The target is a CBS domain-containing protein from Bacteroidota. The binder, a nanobody, meets it across a largely hydrophobic patch of helices and an adjoining strand.

Target sequence: MEAQNVTRFRLTVKGNVKMLTMMDSFATEGRYELSARGANSMRPELQEYVLEEKEVKLTDYFDPNTYQLIEYVNRLASIYNRQHICISKDGAIRGLLNLPEIKTKWEGLKKELMQVNPVAAFEVIRHRDREMDQPVAIIDNLSNTHFMQLFLSDYGAQQELPAKRQTATPDRMGIGFMMPVVQTFRKDQREAGYTIHTEAVLDNSGRIDKGMITRVTGQQELDIRHFTRGSFQHTADGVLQSAEMTVFEQLNEEYKSDLYLQLEKIG

Starting nanobody: EVQLVESGGGLVQAGGSLRLSCVASGIGASTYGMAWYRQPPGNERDWVATILLFSLIYADSVKGRFTVSRDNAKNTLYLQMNSLEPEDTATYYCWDWLKEIWGQGTLVTVSS

Structure prediction before any mutation:
């Protein structure tokens, strides 16, 4: 069916994380192809998309000892490079339609990992095998990847504007808690299109498991903060041309994360 | 040649905390691909946690209690151990994921 519209994007990501004495930064550039596949035949309120991650590379160069590790991590992620998903109007992934394909790719990759570095592979394989039996966890993880944060946020916002939503997102430092936030979305009309603006701040009425945070980090004094700001520029016909998003998150002065995302349509 | 030296082990009461260090030295030393293992007395070496670039993976037995971090300026990997239990008693080893090199270990004893 020619109704398939393939849009190509470049995504730039820059991140900084401080966790006590750990201070890491990274920068990546990636190319993505997004294809609209229309309404799901069984659940017509859901829209289908295929996302293909074509190439993602670190643009912050490390020494040669890190190249092999980068390739290993990229190979682990490659089983998810093609995602056939169902999305509800609120911007949530409700299904991963190509999970059997992903599992087949995983079985093949597992054999390769055992041939190259079997000692390191055992624990990664055990972890990933468990993950393959947990589709909800896979969907949650995919929903929080950098491209999806932009795409799903924009998709949901376009359905109902202006909007204010209370929700929760995984913490940006991998501690393991959900950050409660209040998201707002607004639309600015322009002569040649429109821009959707988003902000998110900590939801003071939300619950945070501070005991778990203290237990994992050892930090007794918490000053939890969250700030997201983003913009999504569209043509008059609703075609996304570019997006930017900045995410700041803090547990206290010793635990901070900054993330910058920039998306550009390239074809 | 890369060398790994662990330190920070000792005796601690249950419920307490301890921070282990692993200093990586030598040409090509890196903390981006490393792991912590532990060997309880009279038992096999068990995996504890792995850091691969910016991804952290923990064994179920320590998840929510232990945290891995690094200081790139010092080529040092850390294991922050909180809410320690007697079953955490072991010699703790760091391991270079790519070069497959072990440190000599540091003993942690958790008393009740």
């Amino acid at each position: 069916m020619e109704a398939q519209n393939v849009t190509r994007f470049r995504l730039t990501v820059k991140g900084n994380v401080k966790m006590l004495t750990m201070m890491d930064s990274f920068a990546t550039e990636g190319r993505y192809e997004l294809s609209a596949r229309g309404a799901n035949s069984m659940r017509p309120e859901l829209q289908e998309y295929v996302l293909e991650e074509k190439e993602v590379k670190l643009t912050d160069y490390f020494d040669p000892n890190t190249y092999q590790l980068i390739e290993y991590v990229n190979r682990l992620a490659s089983i998810y490079n093609r995602q056939h998903i169902c999305i509800s109007k609120d911007g949530a992934i409700r299904g991963l339609l190509n999970l059997p394909e992903i599992k087949t790719k995983w079985e093949g990759l597992k054999k390769e990992l055992m041939q190259v570095n079997p000692v390191a592979a055992f624990e990664v394989i055990r972890h990933r095998d468990r993950e393959m039996d947990q589709p909800v966890a896979i969907i949650d993880n995919l929903s929080n990847t950098h491209f999806m944060q932009l795409f799903l946020s924009d998709y949901g916002a376009q359905q109902e504007l202006p909007a204010k939503r209370q929700t929760a997102t995984p913490d940006r430092m991998g501690i393991g808690f959900m950050m409660p936030v209040v998201q707002t979305f607004r639309k600015d009309q322009r002569e040649a299109g429109y821009t959707i603006h988003t902000e998110a701040v900590l939801d003071n009425s939300g619950r945070i498991d501070k005991g778990m945070i203290t237990r994992v980090t050892g930090q007794q004094e918490l000053d939890i903060r969250h700030f997201t700001r983003g913009s999504f520029q569209h043509t008059a016909d609703g075609v996304l041309q570019s997006a930017e998003m900045t995410v700041f998150e803090q547990l206290n002065e010793e635990y901070k994360s900054d993330l910058y995302l920039q998306l550009e349509k390239i074809g | 040649e890369v060398q790994l030296v662990e330190s920070g082990g000792g005796l601690v009461q249950a419920g307490g905390s301890l921070r282990l260090s692993c200093v990586a030295s030598g040409i090509g030393a890196s903390t981006y691909g490393m792991a912590w293992y532990r060997q309880p007395p009279g038992n096999e070496r068990d995996w504890v946690a792995t850091i691969l670039l910016f991804s952290l993976i923990y064994a179920d037995s320590v998840k929510g209690r232990f945290t891995v971090s690094r200081d790139n300026a010092k080529n040092t990997l850390y294991l922050q151990m909180n809410s320690l239990e007697p079953e955490d008693t072991a010699t703790y080893y760091c391991w270079d994921w790519l070069k497959e090199i072990w440190g000599q270990g540091t003993l942690v004893t958790v008393s009740s």

Numbering runs sequentially along each chain rather than by an antibody scheme. All structures and binding changes here come from a model's assessment of each interface, not from measurement. Each candidate is built on, and compared with, the best design so far.

What do L52I in CDR2 and W95V in CDR3 do?

Prediction: The pair is predicted to be advantageous and is kept. Binder L52 only grazes target L69 and V73, whereas I52 packs against L69, perhaps because its branched shape fits better. V95 gives up the tryptophan's contacts with target V119 and A120, and binder G64 loses a hydrogen bond to target R215. Neither mutation can be credited alone.

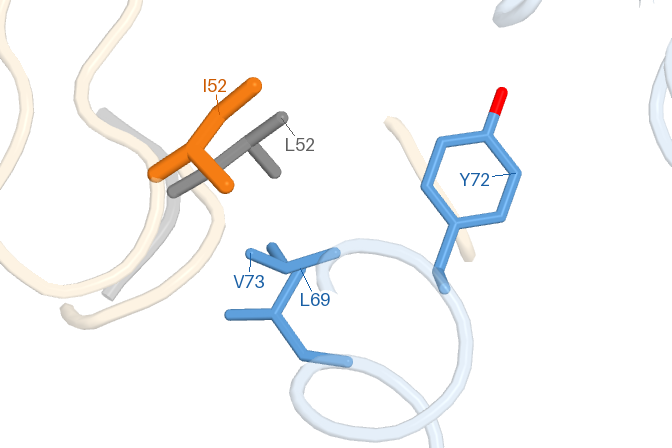
L52I beside target L69, Y72 and V73, with the old side chain gray, the new one orange and target residues blue. In every panel, a dashed line is a polar contact in that particular model; the description keeps to bonds found in a majority of the models.

How do Y32E in CDR1 and L53Y in CDR2 fare?

Prediction: Together they are predicted to be severely damaging, leaving no reliable binding mode. Binder Y32 rests on target Y61 and T66, and L53 on target L69, I70 and V73. A charge replacing the ring, or a bulkier group on that hydrophobic patch, could be responsible.

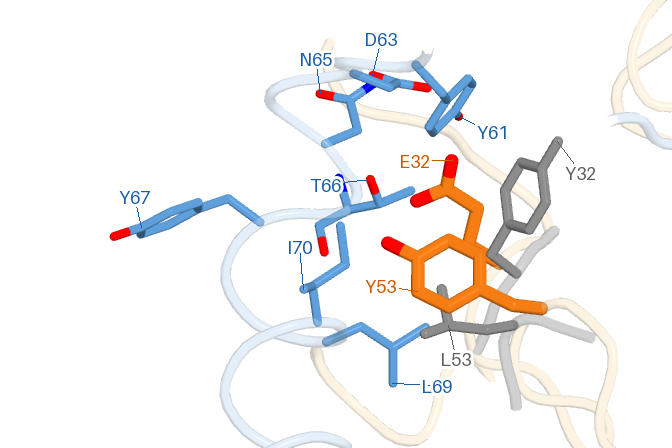
L53Y and Y32E, overlaid on the earlier pose, near target Y61, T66, L69 and I70.

What about G33E in CDR1, L53Y, and W97A and L98H in CDR3?

Prediction: This candidate is predicted to be very damaging, and the model cannot place it with confidence. Binder W97 covers target Y72 and A120, while L98 touches target Q68, L69, Y72 and N117. Alanine and histidine offer less hydrophobic surface, and E33 brings a charge near target L69.

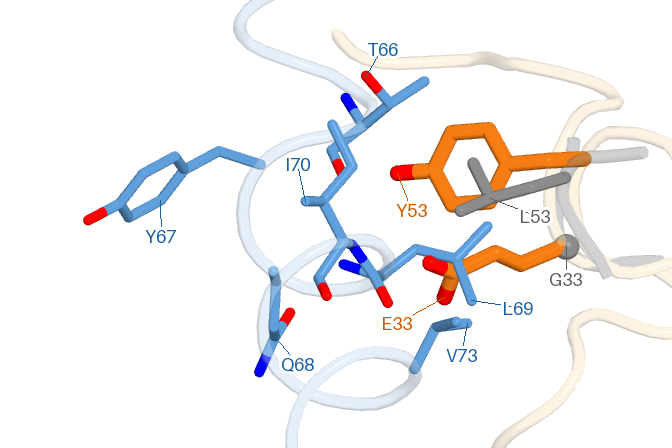
L53Y and G33E, overlaid on the earlier pose, near target T66, L69, I70 and V73.

What follows from Y32N, I52L, F54G and K99N, spread over all three loops?

Prediction: The set is predicted to be highly damaging, with no dependable pose. It removes the rings of binder Y32 and of F54, which lies on target D24 and F26. That loss plausibly matters more than restoring L52 or changing K99, which just brushes target N65.

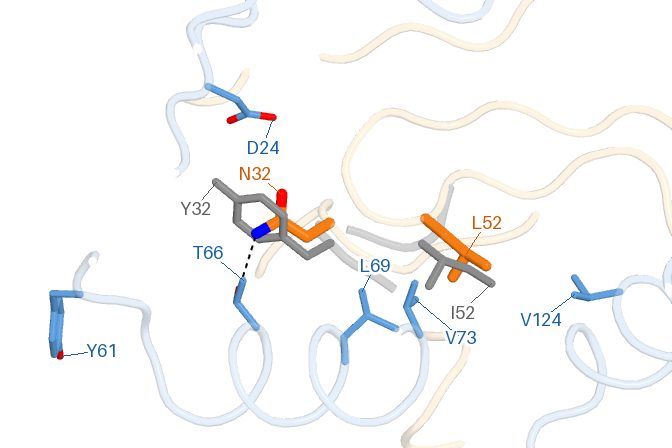
Y32N and I52L near target Y61, T66, L69 and V73.

And G28P, A29F and S30K in CDR1, with L53I?

Prediction: These are predicted to be strongly damaging, and the docking becomes uncertain. The small binder residues 28 to 30 run past target N65 and T66, with the A29 backbone hydrogen bonding to N65. Larger or stiffer residues may not fit, and isoleucine may reshape the contact with target L69, I70 and V73.

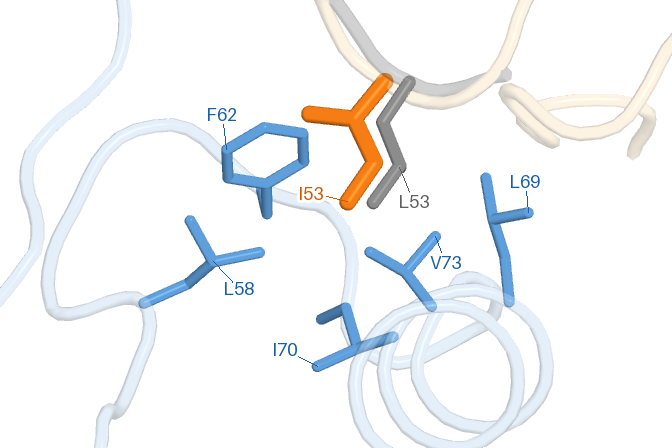
L53I among target L58, F62, L69, I70 and V73.

What happens with F54Y in CDR2 and K99V in CDR3?

Prediction: The combination is predicted to be very damaging, with no convincing complex. Binder K99 hardly reaches target N65, so suspicion falls on the hydroxyl added where F54 meets target D24 and F26, though it is not tested alone.

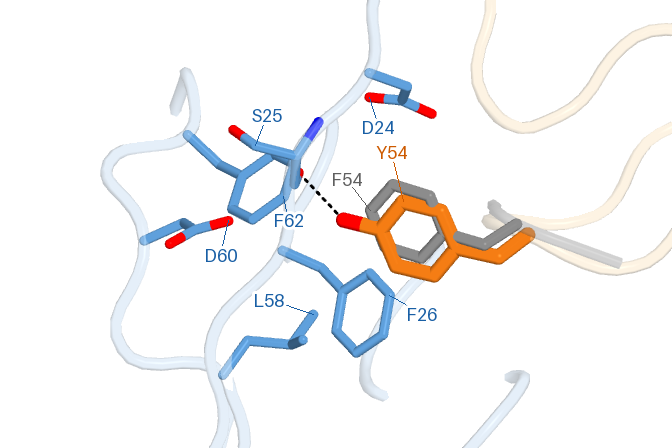
F54Y near target D24, F26, L58 and F62.

How does the binder respond to Y32L and I52Q?

Prediction: Both together are predicted to be severely damaging, and no clear pose remains. Leucine lacks the flat ring that binder Y32 sets against target Y61 and T66. Glutamine puts a polar amide where I52 meets target L69, a likely mismatch.

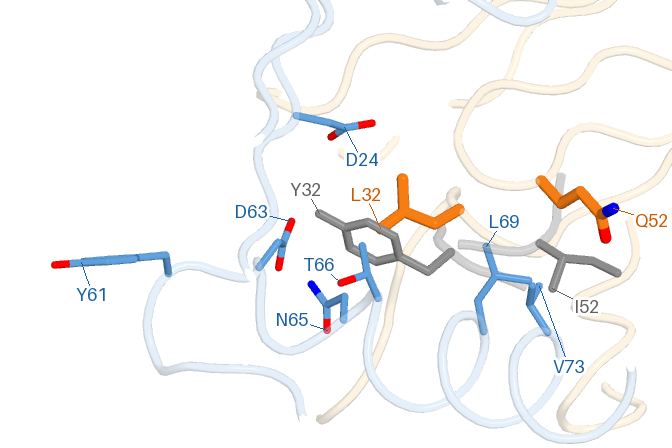
Y32L and I52Q near target Y61, T66, L69 and V73.

What comes of I27N in CDR1, S55E in CDR2, and K99Q and E100D in CDR3?

Prediction: The group is predicted to be advantageous and is carried forward. Binder N27 and E55 gain light contact with target N65 and H127 respectively, Q99 still skims N65, and the shorter D100 shifts from target V119 to P118. Binder F54 also gains target L58, and W97 gains target A121. Polar changes at the rim may let the core settle, but their shares are unknown.

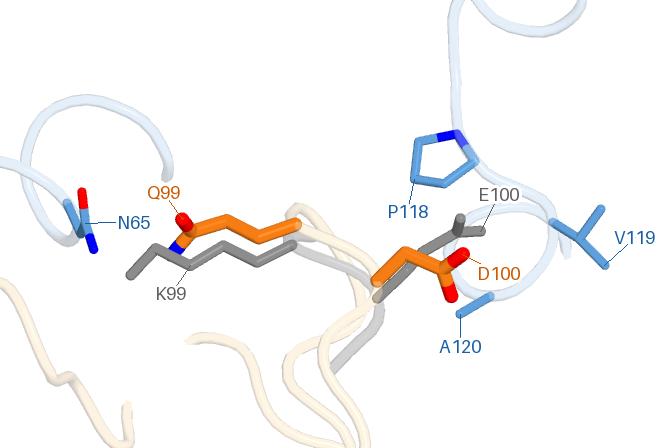
E100D and K99Q near target N65, P118, V119 and A120.

What about G28F in CDR1 with V95I, L98I and D100Y in CDR3?

Prediction: This candidate is predicted to be highly damaging and has no trustworthy placement. Rings replace binder G28, whose backbone bonds to target N65, and D100, which lies against target P118. They may crowd the rim, while I98 could disturb leucine's fit on target Q68, L69 and Y72.

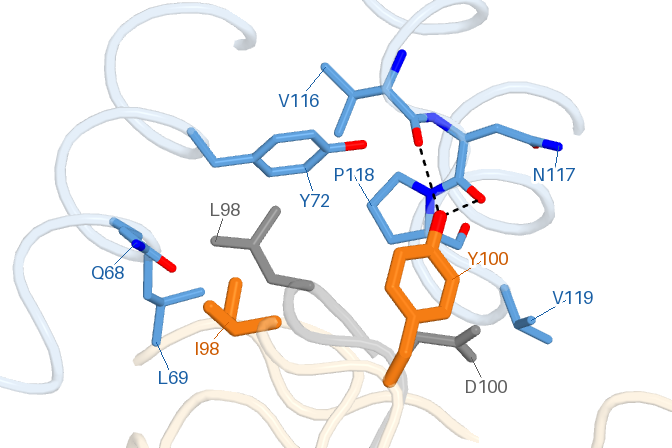
L98I and D100Y near target Q68, L69, Y72 and P118.

What does W97F in CDR3 do by itself?

Prediction: It is predicted to be advantageous and joins the design. Binder F97 keeps the tryptophan's contacts with target L69, A120, A121 and V124 but releases Y72. Binder I52 now reaches target Y72 and V73, although L98 loses target Q68. The smaller ring seems to fill the hydrophobic site while letting its neighbour move closer.

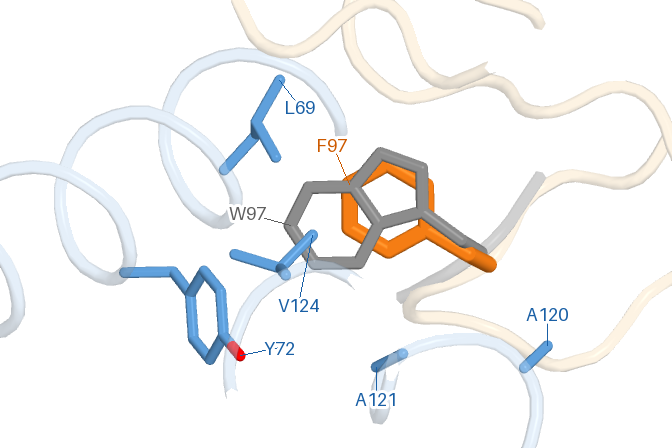
W97F among target L69, Y72, A120, A121 and V124.

How do Y32N and V95W fare?

Prediction: The pair is predicted to be very damaging, with the pose left in doubt. Binder Y32, now on target F62 and T66, loses its ring. The original tryptophan returns where V95 only grazes target A120, and may not suit the changed surroundings.

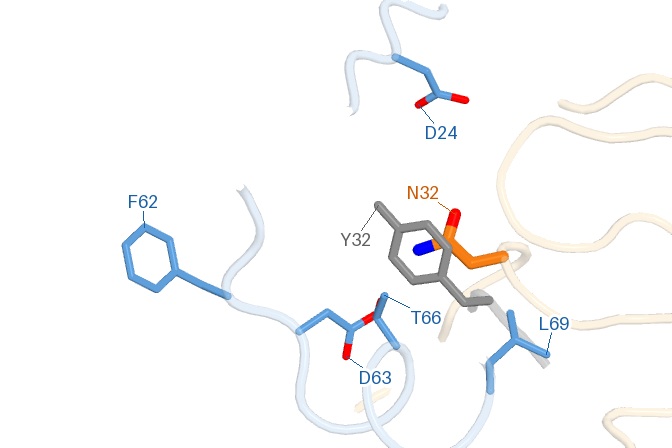
Y32N near target D24, F62, T66 and L69.

What follows from A29S in CDR1 with F54I, E55R and I57S in CDR2?

Prediction: These are predicted to be strongly damaging. Binder S29 gains a backbone hydrogen bond to target N65, but I54 merely brushes target D24, where phenylalanine packed against D24, F26 and L58. Binder R55 and S57 both lose target H127. Binder I52, L53 and S30 also lose target Y72, V73 and T66 respectively, suggesting a broadly loosened interface.

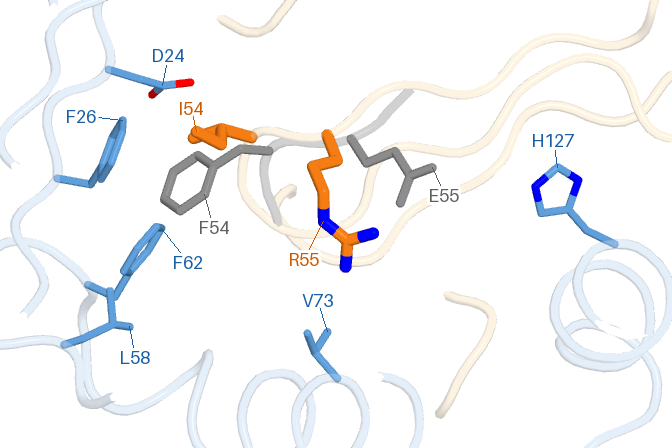
F54I and E55R near target D24, F26, L58 and H127.

And Y32G with D100E?

Prediction: This pairing is predicted to be severely damaging, without a credible pose. Glycine leaves no side chain to cover target F62 and T66. That seems the likelier cause, since glutamate at binder position 100 was present in earlier designs that docked.

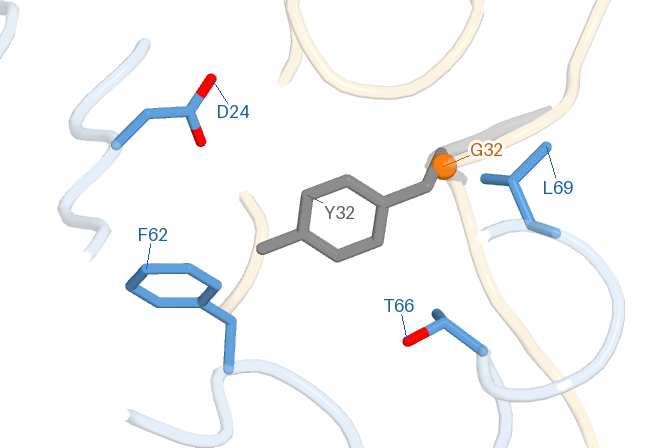
Y32G near target D24, F62, T66 and L69.

What does L56I in CDR2 do?

Prediction: The swap is predicted to be damaging. Neither side chain steadily touches the target, and binder D71 even gains a contact with target T21, so the contacts do not explain the result.

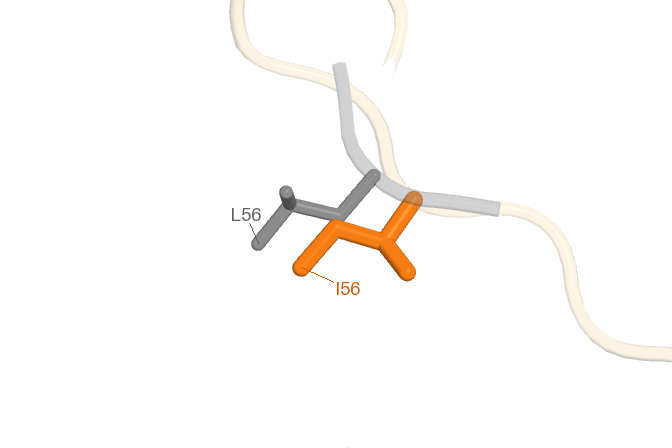
L56I, with no target residue close enough to be drawn.

What about S30Q, Y32T, I57A and F97Y, across the three loops?

Prediction: The set is predicted to be highly damaging, and its placement is unreliable. It alters binder S30, which hydrogen bonds to target T66, and trims the side chains lying on target F62 and H127. Binder Y97 also brings a hydroxyl into a hydrophobic site. Any of these could contribute.

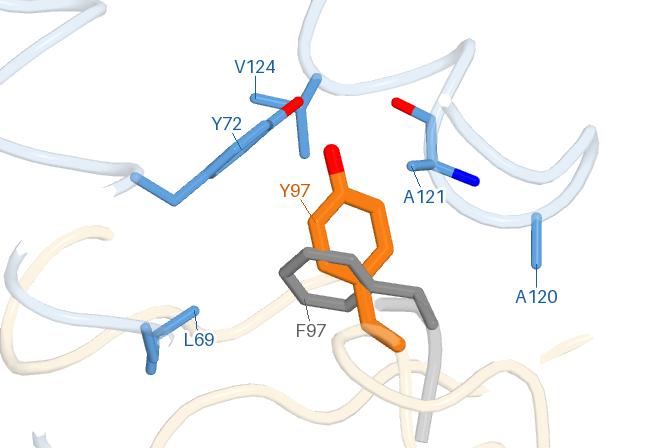
F97Y, overlaid on the earlier pose, among target L69, Y72, A120, A121 and V124.

How do S30D in CDR1 and V95H, F97V and D100F in CDR3 fare?

Prediction: They are predicted to be very damaging, with no settled binding mode. Valine probably cannot span target L69, A120, A121 and V124 as binder F97 does. The other mutations add charge beside target T66 and bulk beside target A120 and P118.

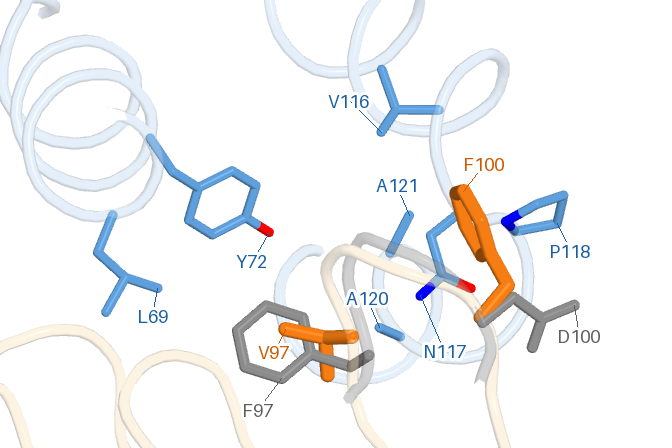
F97V and D100F near target L69, P118, A120 and A121.

What does L53Y do alone?

Prediction: It is predicted to be severely damaging, leaving the model unsure of the pose. Binder L53 nestles against target L69, I70 and V73, where tyrosine is probably too large or too polar. This mutation could also account for the outcomes of the earlier candidates carrying it.

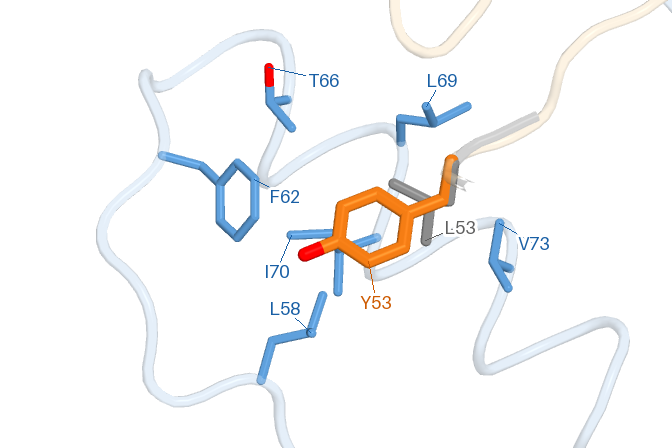
L53Y, overlaid on the earlier pose, near target F62, L69, I70 and V73.

The best design overall carries I27N, L52I, S55E, W95V, W97F, K99Q and E100D. Its predicted binding is far better than that of the start, with moderate confidence in the interface.

Final nanobody: EVQLVESGGGLVQAGGSLRLSCVASGNGASTYGMAWYRQPPGNERDWVATIILFELIYADSVKGRFTVSRDNAKNTLYLQMNSLEPEDTATYYCVDFLQDIWGQGTLVTVSS

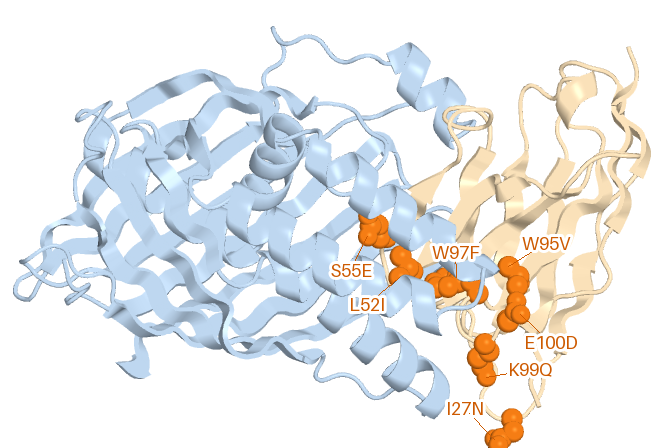
The final complex, with the target pale blue, the binder pale orange and side chains that differ from the start as orange spheres.

The predictions favor closely fitted hydrophobic side chains around target L69, Y72, V73 and V124: binder I52, L53, F97 and L98. Single mutations support phenylalanine over tryptophan at 97 and leucine over tyrosine at 53. Evidence from combined mutations also favors Y32 against target F62 and T66, F54 against target D24, F26 and L58, and I57 against target H127.

At the rim, the favored binder has small G28 and S30 hydrogen bonding to target N65 and T66, and a short D100 by target P118. Its framework contributes too, with W47 on target E123, S69 on target M22, and R70 and N72 making polar contacts with target D24. The predictions argue against removing the rings at binder positions 32, 54 and 97, putting polar groups in the hydrophobic core, or crowding the rim, and L56I shows that even a mild change away from the target can carry a cost.